The target was small nuclear ribonucleoprotein E from green plants (Viridiplantae).

Target sequence: MASTKVQRIMTQPINLIFRFLQSKAIIQIWLFEQKDLRIEGRIIGFDEYMNLVLDDAEEVSVKKNSRKSLGRILLKGDNITLMMNTGK

Starting nanobody sequence: EVQLVESGGGLVQPGGSLTLSCAASGFTFSSQMMAWYRQAPGKKRELVAFILSSGITAYMDSVKGRFTISRDNAKNSVYLQMNSLRAEDTAVYYCAALIPEAVRLSWGQGTLVTVSS

Structure prediction before any mutation:
Amino acid sequence: MASTKVQRIMTQPINLIFRFLQSKAIIQIWLFEQKDLRIEGRIIGFDEYMNLVLDDAEEVSVKKNSRKSLGRILLKGDNITLMMNTGK
Amino acid sequence: EVQLVESGGGLVQPGGSLTLSCAASGFTFSSQMMAWYRQAPGKKRELVAFILSSGITAYMDSVKGRFTISRDNAKNSVYLQMNSLRAEDTAVYYCAALIPEAVRLSWGQGTLVTVSS
Repeated sequence: MASTKVQRIMTQPINLIFRFLQSKAIIQIWLFEQKDLRIEGRIIGFDEYMNLVLDDAEEVSVKKNSRKSLGRILLKGDNITLMMNTGK
Repeated sequence: EVQLVESGGGLVQPGGSLTLSCAASGFTFSSQMMAWYRQAPGKKRELVAFILSSGITAYMDSVKGRFTISRDNAKNSVYLQMNSLRAEDTAVYYCAALIPEAVRLSWGQGTLVTVSS
């Protein structure tokens, strides 16, 4: 049996995603090597590679202060650099 | 073609037990996280438990200690053992997997669990 500390470290991103999904949080996602565009949406599914299915997703341009509706999308985990709860 | 087929639902009294099963095909089962969701009448579908390909599991708070998710990679199957059932556990239960190649979250048809006196 692996130690509790080691298992927590290995599963912490998934546990955070699980909590976001359960709370129906609208999260903002920052993308790898993309400084202007961010994605916002509600997580409805995920896998252990941090691939996410987002519902009610929007593309947010910080420079233009504008939004574009995307509907339901799959976001590949290797493009994600940061996730935060928007509090909305 | 991805297929997920749930079974094992039924009518059970409060405090009782049921085992749900899900047979999977059309993808590499042993490398995929599997999950159980449920949807009560008039409610949105919610994630109940998941099991990683490594065997690591997690549960929503209201079912911890009562439900156990497990998998059998040789049979391409995932299970949900439900004990100490309560009326609020009444729902259609869905087996699910995110299949990136299909660009969607995949579900079965669901199996109804009714907990009633």

Binding was never measured, and all structures and outcomes described here are computed predictions.

The first mutant changed M to V at binder position 33 (numbered sequentially along each chain), in CDR1, where the methionine lay against target F46 and D47. Predicted binding fell sharply. The mutant could not be placed on the target with confidence, perhaps because a short, branched valine lacked the reach of methionine.

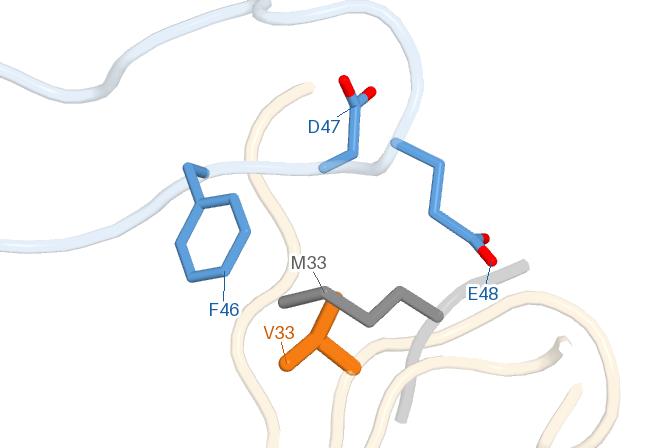
M to V at binder position 33, with the old side chain in gray, the new one in orange and target F46, D47 and E48 in blue. Throughout, dashed lines are the polar contacts of just the one model drawn; the discussion ignores those that don't recur across predictions.

A to F at position 58 enlarged a CDR2 residue that rested on target F18. Bearing this substitution, the binder was predicted to bind far less strongly than the incumbent, the best design so far. No reliable pose emerged, which suggested that the space beside F18 admitted a methyl group but not a ring.

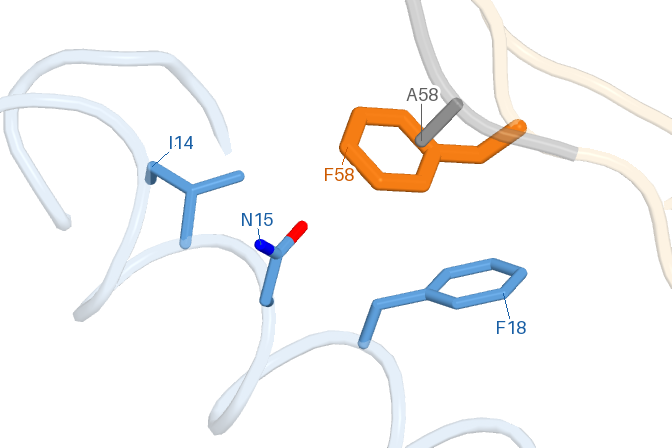
A to F at position 58, with target I14, N15 and F18.

L to V at position 52 shortened a CDR2 side chain that leaned on target E48. The mutant's computed affinity was far lower than the incumbent's. Its binding mode was uncertain, but valine may have been too short to cover the nonpolar stem of the glutamate.

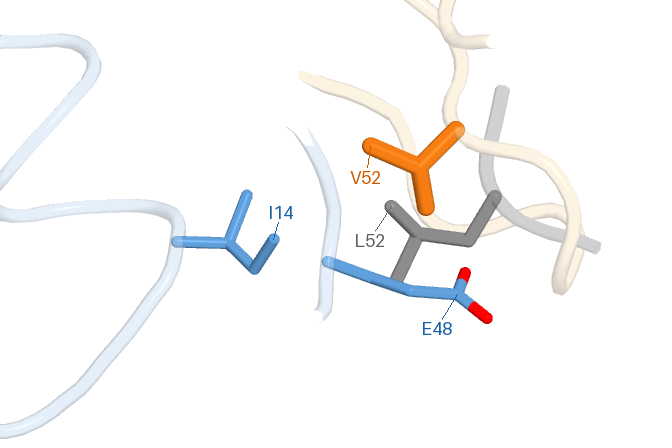
L to V at position 52, with target I14 and E48.

L to A at position 98 trimmed a CDR3 leucine nestled among target F46, N51, V53 and L74. In the prediction, this mutant performed far worse than the incumbent. It had no dependable placement, probably because alanine left this largely hydrophobic patch uncovered.

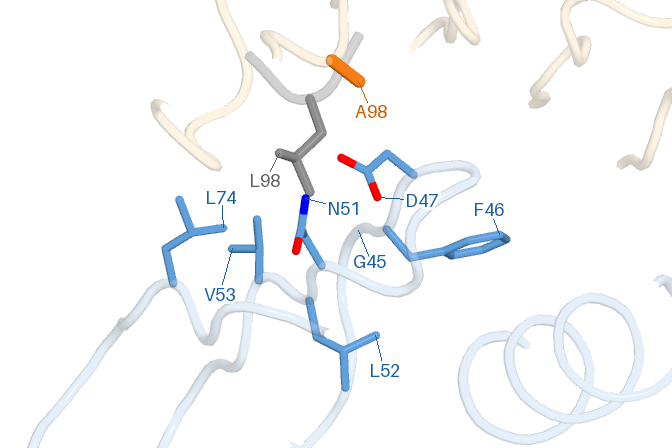
L to A at position 98, with target residues including F46, N51, V53 and L74.

L to N at position 52 put a polar amide in place of the leucine touching target E48. The modelled complex was probably much looser than the incumbent's. No pose could be trusted. Since asparagine is close to leucine in size, the loss of nonpolar surface was a plausible cause.

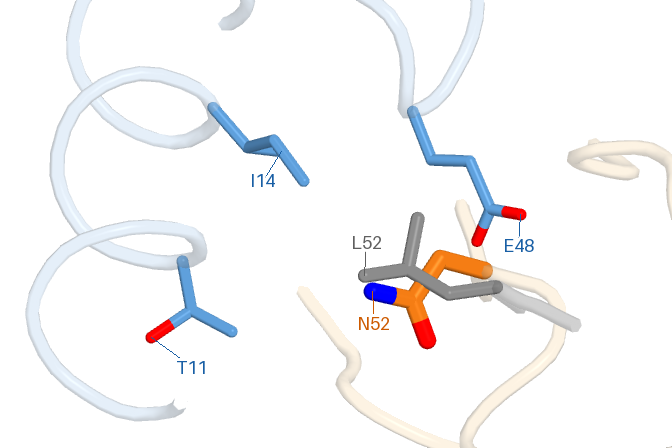
L to N at position 52, with target T11, I14 and E48.

F to M at position 50 removed a CDR2 ring that contacted target I14, F18 and F46. The binder bearing this mutation was predicted to engage the target far less tightly than the incumbent did. Its placement was unresolved, so in the starting sequence the ring may have been needed to seat the binder on this hydrophobic cluster.

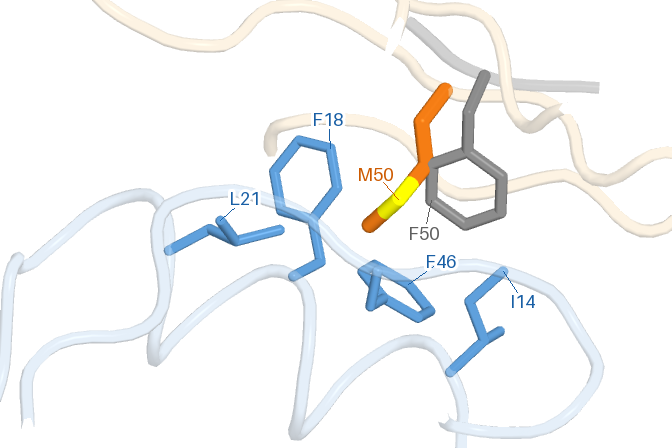
F to M at position 50, with target I14, F18, L21 and F46.

L to G at position 52 deleted the side chain that lay along target E48. Predicted binding went down, though less steeply than with valine or asparagine. Glycine only grazed E48, and the binder shifted, forming backbone hydrogen bonds from its L47 to target Q22 and from its S54 to target E48. Binder Y37 lost its hydrogen bond to the backbone of target I44, and binder L98 left target L74. The new bonds may have partly offset these losses.

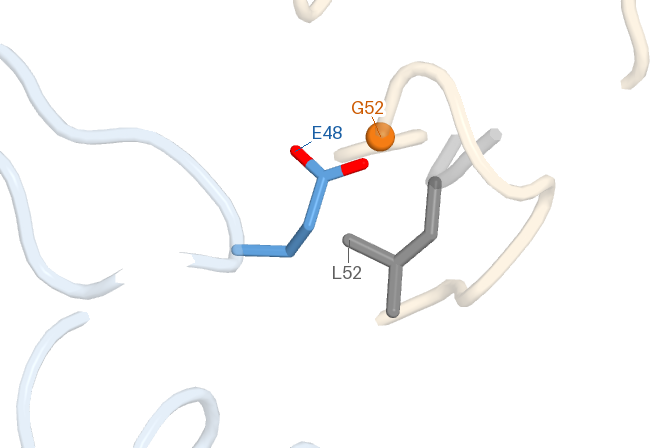
L to G at position 52, with target E48.

V to Y at position 103 introduced a large aromatic side chain in CDR3, where valine had touched target L74. With this substitution, the binder was predicted to bind more strongly, and it became the incumbent. The tyrosine only brushed L74, so the contacts did not explain the gain.

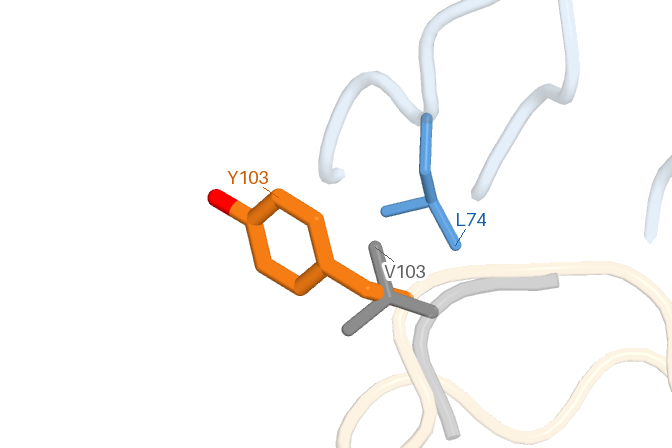
V to Y at position 103, with target L74.

With Y103 carried forward, M to F at position 33 replaced a residue that contacted target F46 and D47 and made a backbone hydrogen bond to target E48. The mutant's predicted affinity was far below the incumbent's. No credible pose was obtained, possibly because a rigid ring could not follow the surface as the flexible methionine had.

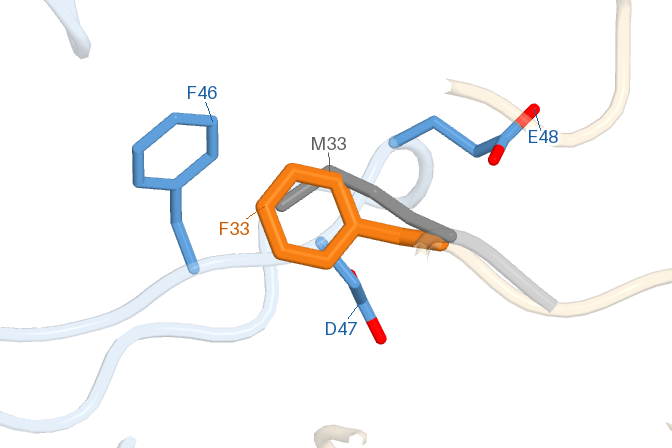
M to F at position 33, with the mutant laid onto the earlier design's pose beside target F46, D47 and E48.

L to S at position 98 placed a small polar residue where leucine met target F46, N51, L52, V53 and L74. Against the target, the modelled mutant fared far worse than the incumbent. Like the alanine mutant, it could not be positioned reliably, supporting the inference that this site needed hydrophobic bulk.

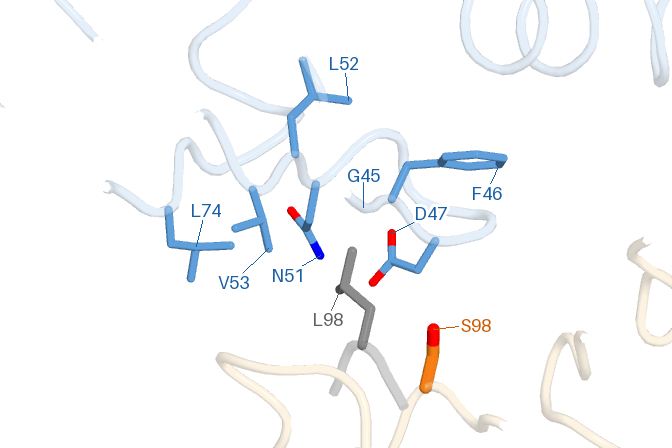
L to S at position 98, with target residues including F46, N51, V53 and L74.

F to L at position 50 exchanged the ring on target I14, F18 and F46 for a branched aliphatic group. Binding was expected to be much looser than the incumbent's. Leucine kept the same partners, and new contacts appeared, including binder M60 on target F18, but binder L98 lost target L52 and L74. The altered shape may have unsettled the neighboring hydrophobic patch, although the contacts gave no clear explanation.

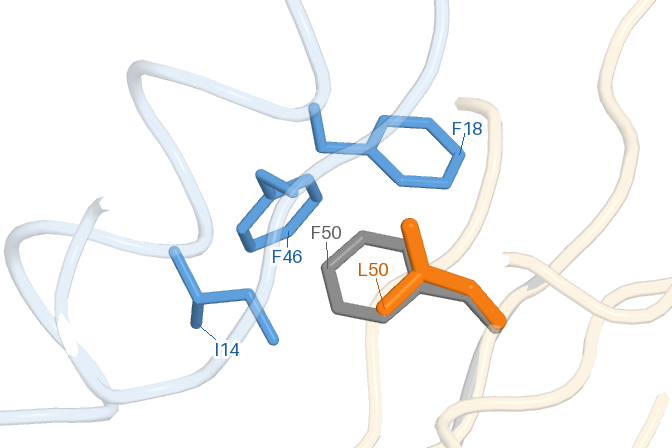
F to L at position 50, with the old binder laid onto the new pose beside target I14, F18 and F46.

Q to K at position 32 added a positive charge in CDR1, where glutamine had only skimmed target D47 and E48. This binder was predicted to engage the target more tightly than the incumbent did, and replaced it. The lysine made no lasting target contact. Binder M60 gained target F18 and Q22, and binder P100 gained target N51, while binder M33 lost its links to target F46 and E48, and binder F50 left target I14. Long-range attraction to the acidic D47 and E48, or a modest reseating, might have accounted for the benefit.

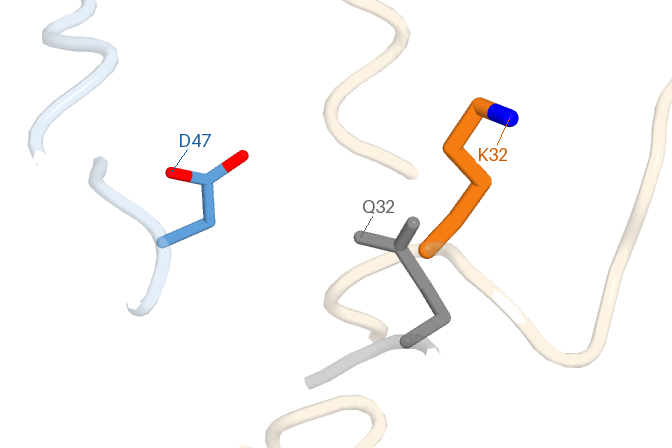
Q to K at position 32, with target D47.

In the incumbent carrying K32 and Y103, F to S at position 50 removed the ring from target F18 and F46. Computed binding dropped steeply. Serine reached only F18, and binder M60 lost its own contact with that residue. A small hydroxyl side chain was probably poor cover for these aromatic rings.

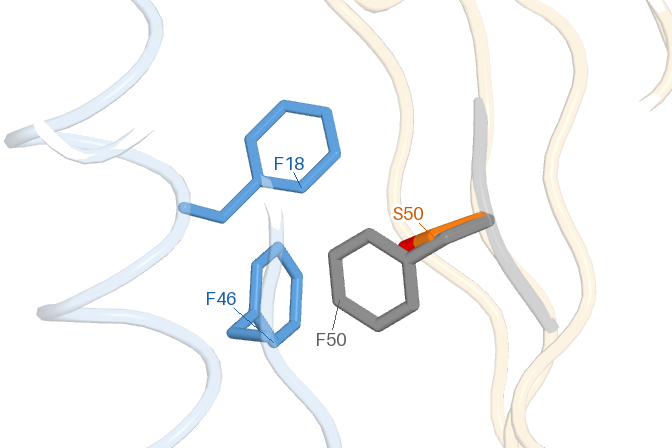
F to S at position 50, with the old binder laid onto the new pose beside target F18 and F46.

F to M at position 50 was made again, now in the incumbent whose phenylalanine touched target F18 and F46. Bearing this substitution, the binder was predicted to bind more strongly, and it became the new incumbent. Methionine kept both partners, and binder framework residue D61 settled against target Q22 with backbone and side-chain hydrogen bonds, although binder Y103 lost contact with target L74.

The same mutation had been strongly disfavored in the starting sequence. With K32 and Y103 present, the ring no longer reached target I14 and may have become dispensable, letting a flexible chain ease the framework toward Q22. No mutant isolated which of the earlier mutations allowed this.

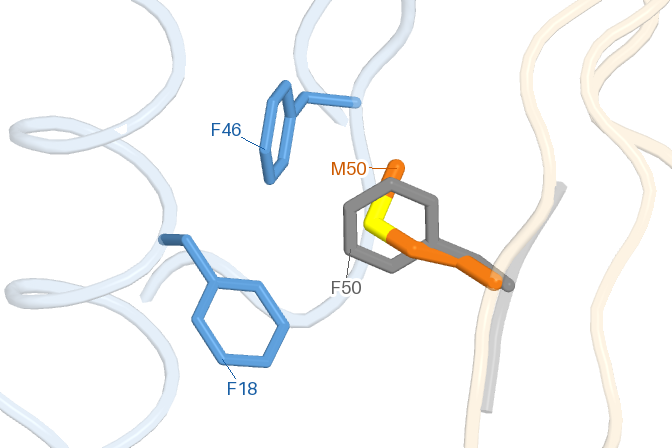
F to M at position 50, with target F18 and F46.

With M50 also retained, R to W at position 104 replaced a CDR3 arginine that made only glancing contact with target L74. The mutant's modelled affinity was far lower than the incumbent's. Tryptophan merely brushed target R72 and L74, leaving the size of the loss unexplained. A change in loop shape or overall charge was possible.

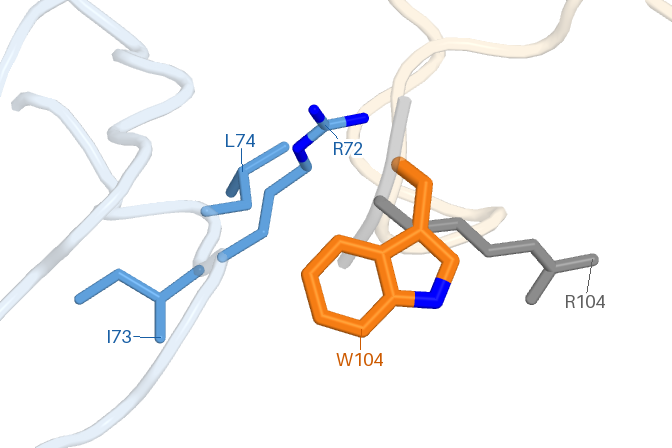
R to W at position 104, with target R72, I73 and L74.

M to W at position 33 enlarged a side chain that by then rested only on target D47. This mutant performed far worse than the incumbent in the prediction. Tryptophan contacted target G45, F46 and D47 and hydrogen-bonded to the F46 backbone. However, binder L52 lost target D47, binder M60 lost target Q22, and binder D61 lost a hydrogen bond to Q22. The bulky ring seemed to gain its local contacts at the expense of the wider fit.

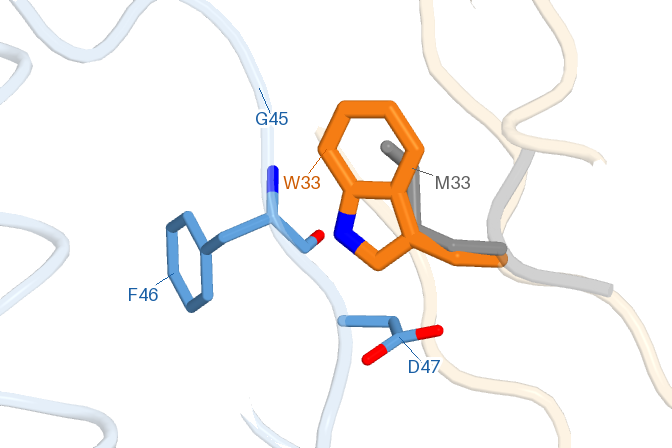
M to W at position 33, with target G45, F46 and D47.

L to R at position 52 put a positive charge where leucine contacted target I14, D47 and E48. The predicted complex was probably far looser than the incumbent's. Arginine formed a salt bridge with E48 but gave up I14 and D47. Despite some new packing elsewhere, binder M50 lost target F46 and binder D61 lost its hydrogen bonds to target Q22. The charge pair apparently could not repay the loss of leucine's nonpolar fit.

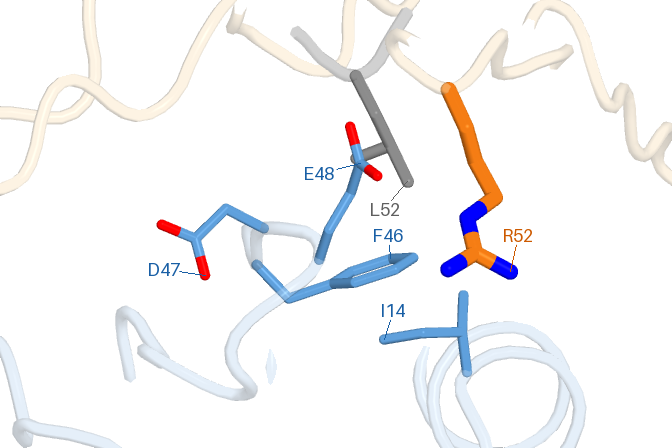
L to R at position 52, with target I14, F46, D47 and E48.

The best design combined Q to K at position 32, F to M at position 50 and V to Y at position 103. It was predicted to bind far better than the starting nanobody, with a confidently modelled interface.

Final sequence: EVQLVESGGGLVQPGGSLTLSCAASGFTFSSKMMAWYRQAPGKKRELVAMILSSGITAYMDSVKGRFTISRDNAKNSVYLQMNSLRAEDTAVYYCAALIPEAYRLSWGQGTLVTVSS

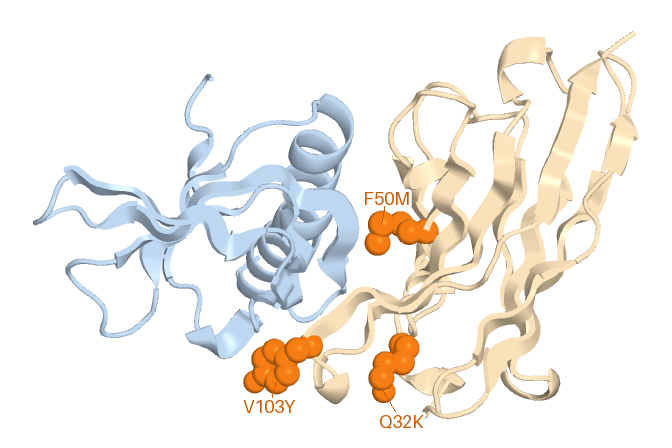
The final complex, with the target in pale blue, the binder in pale orange and the side chains that differ from the start as orange spheres.

Overall, the predictions favored a binder that covered the target's hydrophobic surface with closely fitting nonpolar side chains. Binder L47, M50 and A58 gathered around target F18, with M50 also reaching target F46, while binder L98 covered target F46, V53 and L74. Even beside the acidic target D47 and E48, the preferred binder residues were a flexible methionine at position 33 and a leucine at position 52. Polar contacts completed the interface, with hydrogen bonds from binder Y37, S53 and D61 to the target's I44 backbone, E48 and Q22, respectively, and a salt bridge from binder K44 to target D56. These polar positions were not themselves mutated.

At the margins, the predictions favored lysine at binder position 32, tyrosine at 103, which finally lay against target K76, and arginine at 104, although direct contacts explained little of these preferences. Position 50 called for phenylalanine or methionine depending on the surrounding sequence, and neither leucine nor serine served where tried. The predictions argued against shrinking L98, placing a ring at 58, using valine or aromatics at 33, or making L52 smaller, polar or charged. They also disfavored a new hydrogen bond or salt bridge when it came at the cost of the fit elsewhere.